Mutations in a helical minibinder against a DsrE family protein

The starting design was a 78-residue minibinder that laid two helices against a DsrE family protein from Thermodesulfobium.

Target sequence: MLYQIALHVKSCDTYRLGIAIDQVEKLYQKVSPGSISVIFLFTFEGIDLFYKRIVTEDLVKRMENLSTYGVKFKLVLPNAEKVKSDEYPFLDIIDAGLIELVKLYRSGYFYISI

Starting design: DEEEEELSSEEEIEEFEVLFQAIDALFQSIFEMYEKELEENEDDGELGRELREELREMKKQYRKFRRKMEKKLRKLRQ

A model of the two together, with the target as the first chain:
């Protein structure tokens, strides 16, 4: 059985992001990776975590590691030219945040605002 | 067999309870985060209103989560 969580990151606050990452790491320590689907969606000021390089090196490495368990990280940026994908290989850059939120809602994701 | 073994009924219930507790802990950490930020920003009325609205919405999502999980758990236990 697959359970689905969407973490919507709307701020560039690394403290908030760190709490969310801590909890998702603990989640994957307790359950098999195939039993849960976790998506981080970065919109609004959350884009600045990557665009302005506010994320710490520690958080980048932890997000990279989580992506190996299947955690998805989506950055909503209508024109993706401003973020270098080779710096953040775990990022999936998409151009339509509202459509993605509707899709996640219709798929039964539990929505958590960060 | 080379395929993953299916869980027994008891193992399925235990895995679900661990998952339920883990997601519950995630929600509780988010509530604590918002509550701490509200305390720290008592004097900023606009930010405080926004944080209270977000917390209210998160508690609504949490109640939805709990109902769904409790219903599933009852079905697993028969």
């Amino acid at each position: 059985m697959l359970y689905q969580i969407a973490l919507h990151v709307k701020s560039c606050d690394t403290y908030r992001l760190g709490i969310a990452i801590d909890q998702v790491e603990k989640l994957y320590q307790k359950v098999s990776p195939g039993s849960i689907s976790v998506i981080f969606l970065f919109t609004f000021e959350g884009i600045d975590l990557f665009y302005k390089r506010i994320v710490t090196e520690d958080l980048v490495k932890r997000m990279e590691n989580l992506s190996t368990y299947g955690v998805k990280f989506k950055l909503v940026l209508p024109n993706a030219e401003k973020v270098k994908s080779d710096e953040y290989p775990f990022l999936d850059i998409i151009d339509a945040g509202l459509i993605e939120l509707v899709k996640l809602y219709r798929s039964g994701y539990f929505y958590i605002s960060i | 067999d080379e395929e993953e073994e299916e869980l027994s009924s008891e193992e399925e219930i235990e895995e679900f309870e661990v998952l339920f507790q883990a997601i519950d802990a995630l929600f509780q950490s988010i509530f604590e985060m918002y509550e701490k930020e509200l305390e720290e920003n008592e004097d900023d009325g606009e930010l405080g209103r926004e944080l209270r609205e977000e917390l209210r919405e998160m508690k609504k999502q949490y109640r939805k989560f709990r109902r769904k999980m409790e219903k599933k758990l009852r079905k697993l236990r028969q």

The binder's first helix ran across a largely nonpolar surface formed by target strand residues Tyr3, Ile5, Ile36 and Ile112 and helix residues Ile19, Gln23 and Leu27, reaching Asp13 and Arg16 at its far end. The second helix covered target Phe110, Ile112 and Ser113 and extended to Met1. Every statement about binding here rests on a computed assessment of the interface, and the structures too were modelled rather than measured. Each mutant was compared with the parent sequence, meaning the best design up to that point.

Mutant 1. Leu19Phe with Leu26Val was predicted to destabilize the complex severely. In the binder's first helix, Leu19 had rested against target Tyr3 and Val31, and Leu26 against Ile5, Gln23 and Ile112. The mutant could not be placed reliably on the target. Phenylalanine may have crowded one site while valine underfilled the other, but their effects could not be separated.

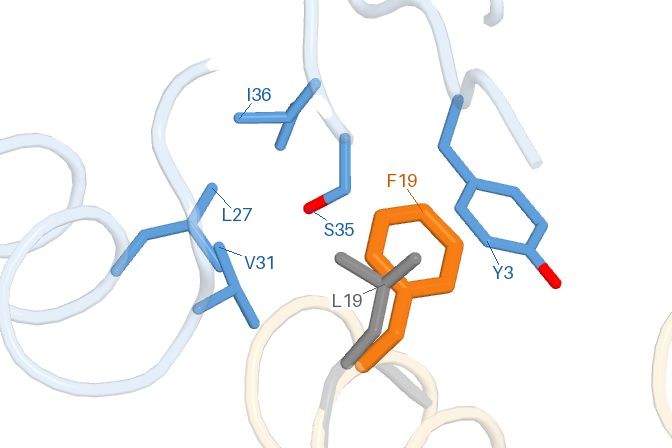
Leu19Phe near target Tyr3, Leu27, Val31 and Ile36, with the old side chain gray, the new one orange and target residues blue, as in all close-ups. Each close-up shows one of several predicted models, with close polar atoms joined by dashes; the discussion ignores those that don't recur across predictions.

Mutant 2. Glu15Lys left predicted binding essentially unchanged. Binder Glu15, in the first helix, had only grazed target Ser32, and the lysine found no lasting partner. The charge reversal was probably tolerated because it lay at the margin of the interface. The parent sequence was retained.

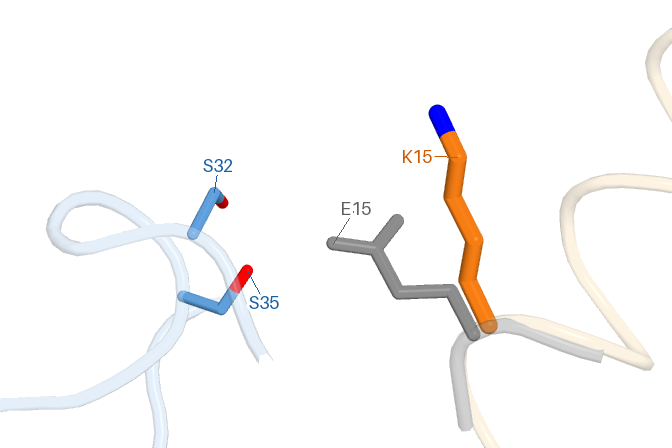
Glu15Lys near target Ser32 and Ser35.

Mutant 3. Leu26Gln with Glu54Gln gave a far poorer predicted binder, with no dependable docking arrangement. The first mutation put a polar amide where leucine had met target Ile5 and Ile112. The second removed the charge of a second-helix glutamate that had formed a salt bridge with target Lys10 and a hydrogen bond to Ser113. Either could have contributed.

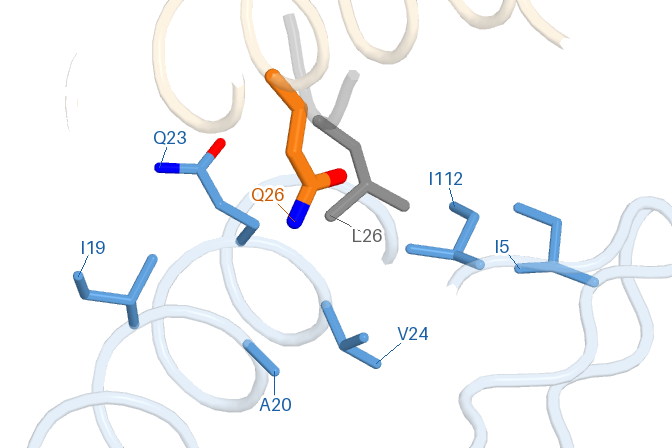
Leu26Gln, overlaid on the parent's pose, with target Ile5, Ile19, Gln23 and Ile112.

Mutant 4. Leu19Phe combined with Phe65Trp was expected to hurt binding. Both mutations enlarged a nonpolar side chain already touching the target: binder Leu19 at Tyr3 and Val31, and binder Phe65, in the second helix, at Phe110. The mutant's position was uncertain, so crowding at either site remained only a possible explanation.

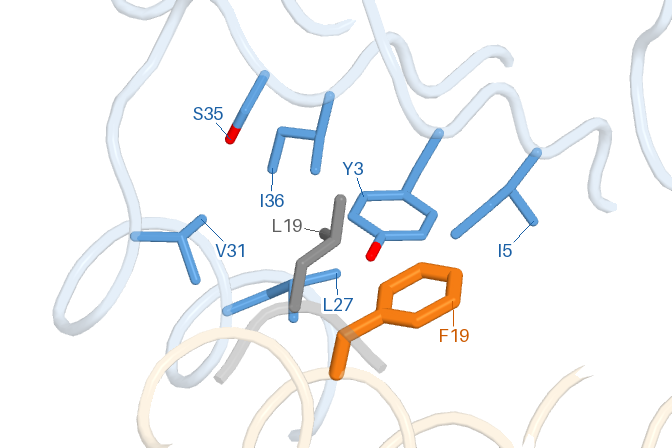
Leu19Phe among target Tyr3, Ile5, Leu27, Val31 and Ile36.

Mutant 5. Phe65Trp alone was also predicted to destabilize the complex, and again no trustworthy pose emerged. Tryptophan was therefore enough to cause a loss without the mutation at binder position 19. Its larger double ring may have fitted badly where phenylalanine had lain against target Phe110.

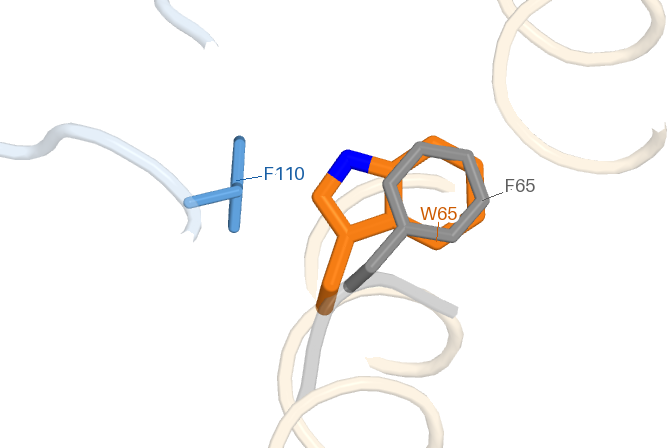
Phe65Trp beside target Phe110.

Mutant 6. Ala25Leu with Lys36Glu produced a poorer predicted binder that lacked a well-defined placement. Both first-helix residues had been peripheral, with binder Ala25 brushing target Gln23 and binder Lys36 brushing target Tyr15. These faint contacts did not explain the loss, which could not be assigned to either the added bulk or the reversed charge.

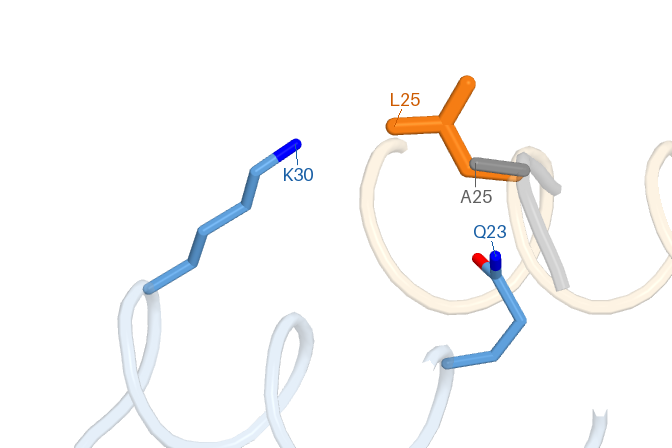
Ala25Leu near target Gln23 and Lys30.

Mutant 7. Ile23Asp with Glu37Arg was expected to hurt binding greatly. Binder Ile23 had nestled against target Ile5 and Ile36, a setting in which a carboxylate would be costly to bury. Binder Glu37 had formed a salt bridge with target Arg16 while lying near the like-charged Asp13, and arginine would invert both relationships. Without a credible pose, neither mutation could be singled out.

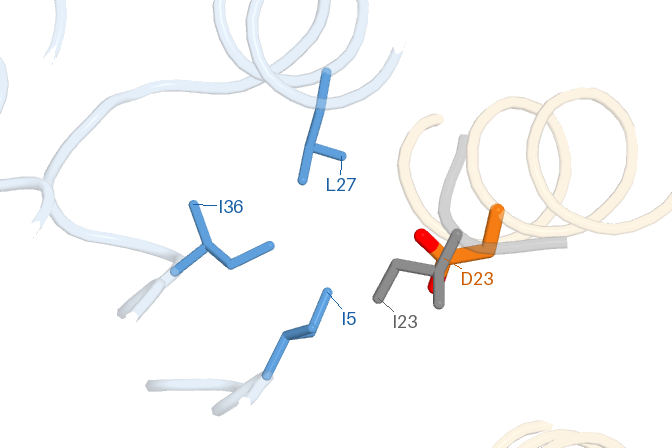
Ile23Asp, overlaid on the parent's pose, with target Ile5, Leu27 and Ile36.

Mutant 8. Ile23Gln together with Leu26Tyr was predicted to destabilize the complex strongly, leaving the binding mode unresolved. The two original binder residues, a helical turn apart, had both touched target Ile5 and between them covered Ile36 and Ile112. An amide and a bulky phenol probably suited this aliphatic patch poorly, although neither was tested alone.

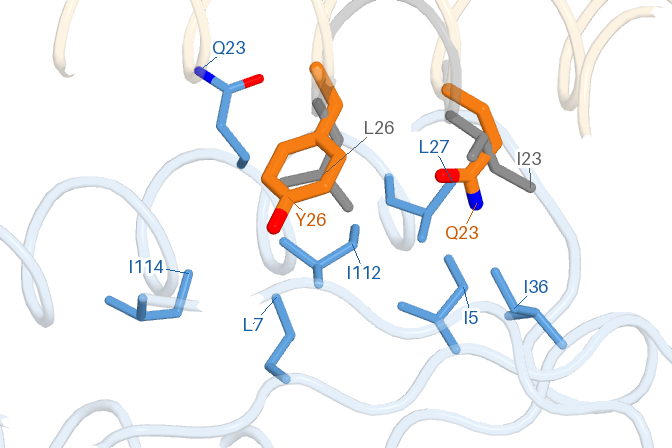
Ile23Gln and Leu26Tyr, overlaid on the parent's pose, with target Ile5, Gln23, Leu27, Ile36 and Ile112.

Mutant 9. Ile30Leu made the design a poorer predicted binder. Binder Ile30, in the first helix, had pressed against target Ile112, and the leucine mutant could not be docked with any certainty. Because the two side chains share size and nonpolar character, the result suggested that shape mattered here, perhaps isoleucine's branch close to the backbone.

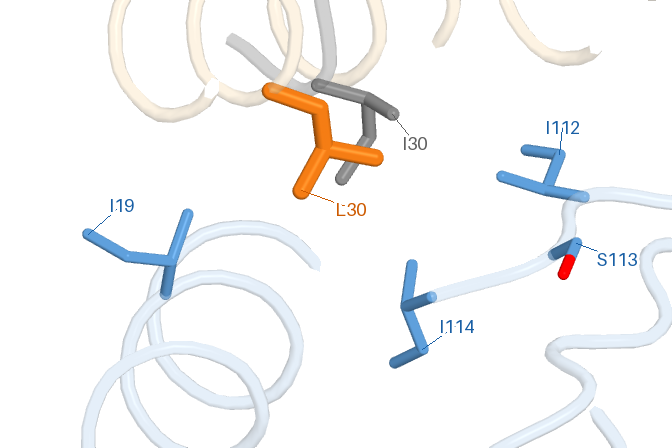
Ile30Leu with target Ile19, Ile112, Ser113 and Ile114.

Mutant 10. Phe65Tyr was expected to hurt, and its modelled placement was unreliable. The mutation added only a hydroxyl to the binder ring that had contacted target Phe110. Together with the tryptophan result, this suggested that the site disfavored a side chain larger or more polar than phenylalanine.

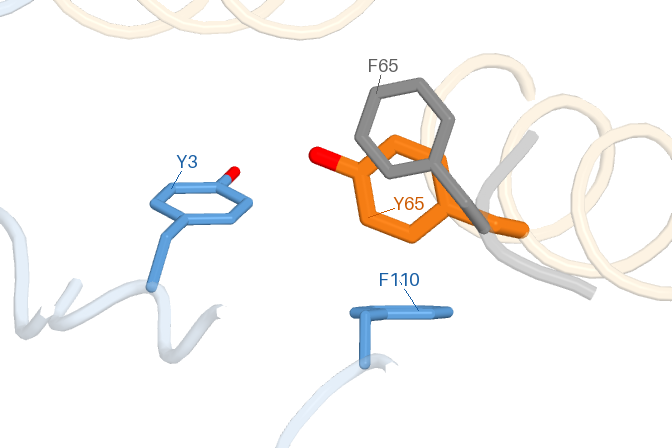
Phe65Tyr near target Tyr3 and Phe110.

Mutant 11. Leu26Ile had no appreciable effect on predicted binding. The isoleucine kept the contacts with target Gln23 and Ile112 but lost that with Ile5, while binder Leu19 gained one with target Ile36. An aliphatic side chain of the same size apparently served about equally well. The parent sequence stayed as it was.

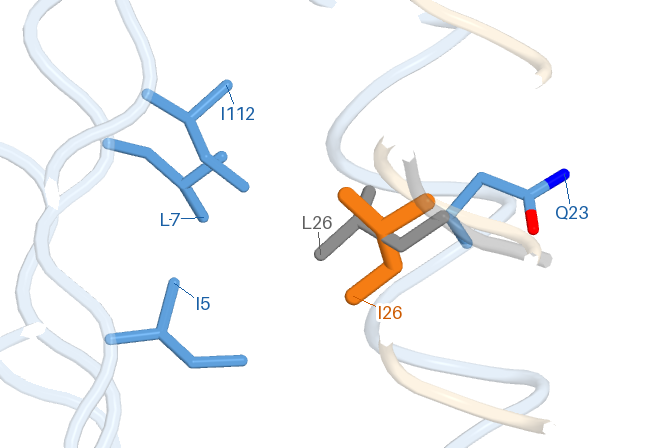
Leu26Ile with target Ile5, Leu7, Gln23 and Ile112.

Mutant 12. Tyr34Leu was predicted to destabilize the complex. Binder Tyr34, late in the first helix, had hydrogen-bonded to the backbone of target Ser113, at the site's strand edge. A leucine side chain cannot make that bond and has a shorter reach, which may be why the mutant settled into no convincing pose.

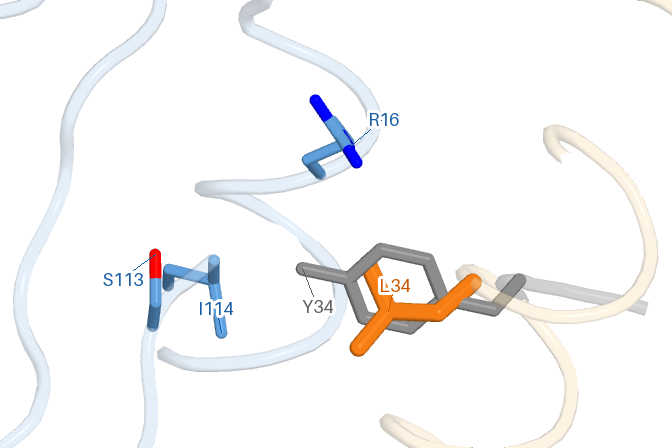
Tyr34Leu near target Arg16, Ser113 and Ile114.

Mutant 13. Glu37Leu gave a far better predicted binder. The binder's glutamate had paired with target Arg16 but also sat close to the negative Asp13. Leucine instead lay against Tyr15 and Arg16 of the target helix, and binder Leu19 picked up target Ile36. Relief of charge repulsion and new nonpolar contact probably outweighed the lost salt bridge, since tyrosine's ring and arginine's aliphatic stem both offer surface for packing. This mutant became the parent sequence.

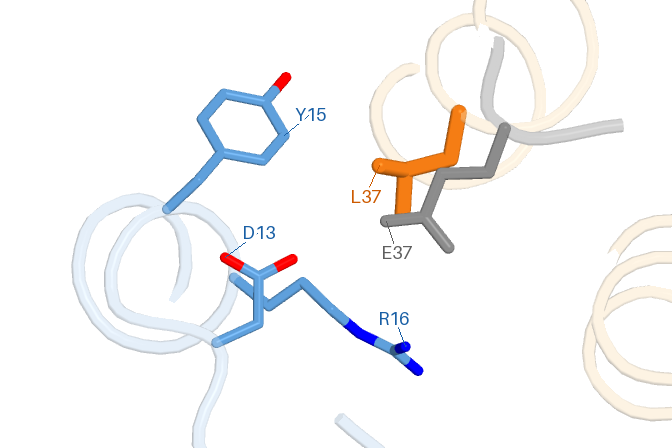
Glu37Leu with target Asp13, Tyr15 and Arg16.

Mutant 14. Tyr34Asp was expected to hurt binding severely, and no reliable complex was obtained. Like leucine at this binder position, aspartate was presumably too short to replace tyrosine's hydrogen bond to the target Ser113 backbone. It also brought a charge that would be costly to shield from water.

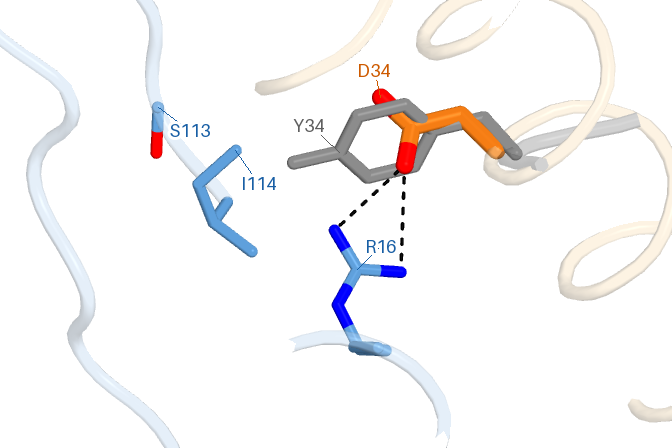
Tyr34Asp near target Arg16, Ser113 and Ile114.

Mutant 15. With Ile30Phe, the design was a much poorer predicted binder. In the parent sequence, binder Ile30 had fitted against target Ile112 and Ile114, whereas the mutant's orientation was left in doubt. As leucine had also been disfavored, the site seemed to require a particular shape that a larger nonpolar ring could not supply.

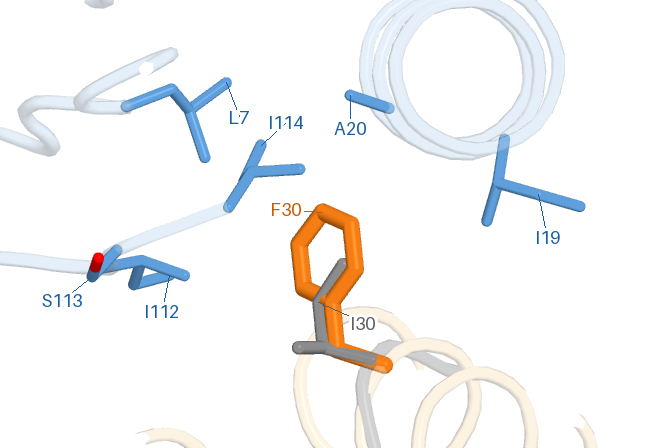
Ile30Phe among target Leu7, Ile19, Ile112 and Ile114.

Mutant 16. Ser29Gly was predicted to stabilize the complex. Binder Ser29, in the first helix, had touched and hydrogen-bonded to target Gln23, whereas glycine only skimmed Ile19 and Gln23. Binder Glu54 exchanged its bonds with target Lys10 and Ser113 for a salt bridge with Arg16, and binder Leu26 lost contact with Ile5. Removing the side chain may have let the binder settle differently, but the contacts did not clearly explain the gain, particularly as glycine usually weakens a helix. The mutation was carried forward.

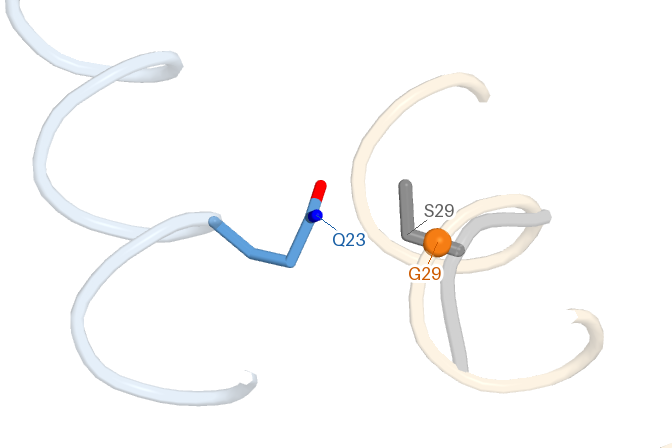
Ser29Gly beside target Gln23.

Mutant 17. Glu15Lys with Phe65Met was expected to help. Binder position 15 had no persistent target contact before or after, while methionine took over the contact with target Phe110. Binder Leu26 gained target Leu27, and binder Ile23 and Ile30 lost target Ile5 and Ile114, respectively. The earlier neutrality of Glu15Lys pointed toward methionine, whose slim, flexible chain may have fitted where larger rings had not, but Phe65Met was never tested alone. Both mutations entered the parent sequence.

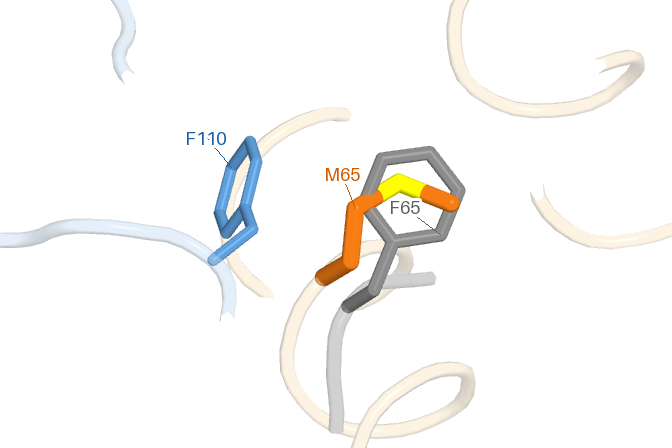
Phe65Met beside target Phe110.

Mutant 18. Phe16Thr yielded a poorer predicted binder. Binder Phe16, early in the first helix, had leaned on target Tyr3, and the small, polar threonine kept no regular contact. Binder Ile23 and Met69 also lost target Phe110, and binder Leu26 lost Ile112. The aromatic ring therefore appeared to help seat the binder well beyond its own site.

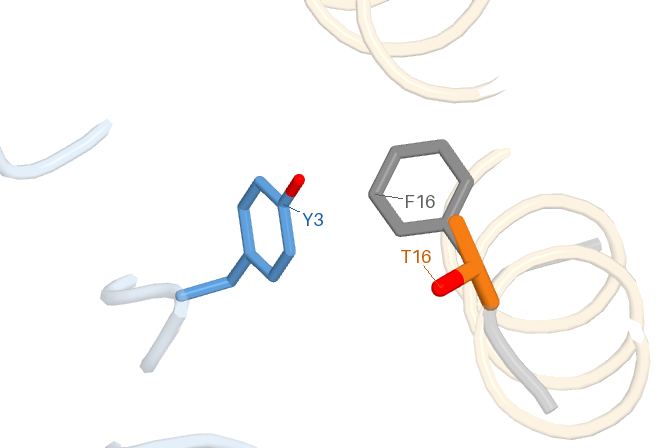
Phe16Thr beside target Tyr3.

Mutant 19. Val18Ile was predicted neither to stabilize nor to destabilize the complex noticeably. In the parent sequence this first-helix residue made only glancing contact with target Lys30 and Val31, and isoleucine did the same. The extra carbon seemed to add little at the rim, and valine was retained.

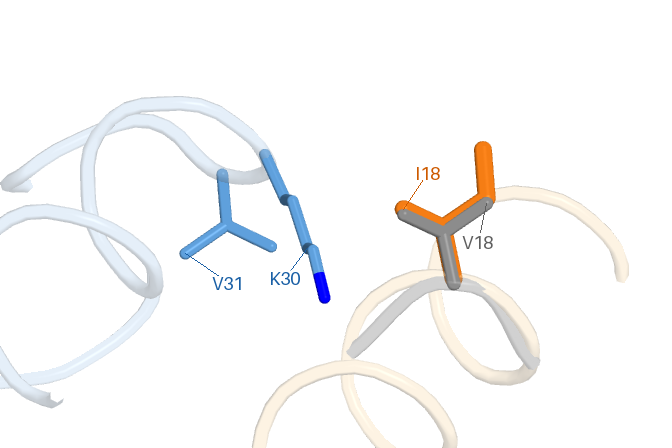
Val18Ile near target Lys30 and Val31.

The best design was mutant 17, which carried Glu15Lys, Ser29Gly, Glu37Leu and Phe65Met. It was a far better predicted binder than the starting design, and its interface was modelled with confidence.

Final design: DEEEEELSSEEEIEKFEVLFQAIDALFQGIFEMYEKLLEENEDDGELGRELREELREMKKQYRKMRRKMEKKLRKLRQ

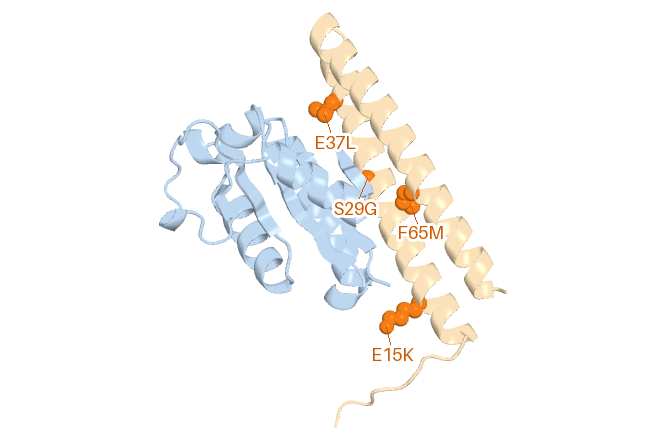
The whole final complex, with the target pale blue, the binder pale orange and the side chains that differ from the start as orange spheres.

For this target, the predictions favored a continuous nonpolar face on the binder's first helix. It comprised an aromatic Phe16 at target Tyr3, aliphatic Leu19 and Ile23 around target Ile36, leucine or isoleucine at position 26, and specifically isoleucine at position 30, the last two against target Ile112. Binder Phe27 and Met33 extended this face but were not varied. Tyr34 was preferred for reaching the target Ser113 backbone, glycine over serine at position 29, and leucine over glutamate at position 37, beside target Asp13, Tyr15 and Arg16. On the second helix, the best design paired Glu54 with target Arg16, set Met58 against Ile112 and Ser113, and placed Met65, Lys68 and Met69 around Phe110.

The predictions disfavored tryptophan or tyrosine at binder position 65, leucine or phenylalanine at 30, and the shorter replacements tried for Phe16 and Tyr34. Polar or charged residues at 23 and 26, and phenylalanine at 19, also appeared best avoided, although that evidence came only from double mutants. The mutations tried alone at rim positions 15 and 18 made little predicted difference.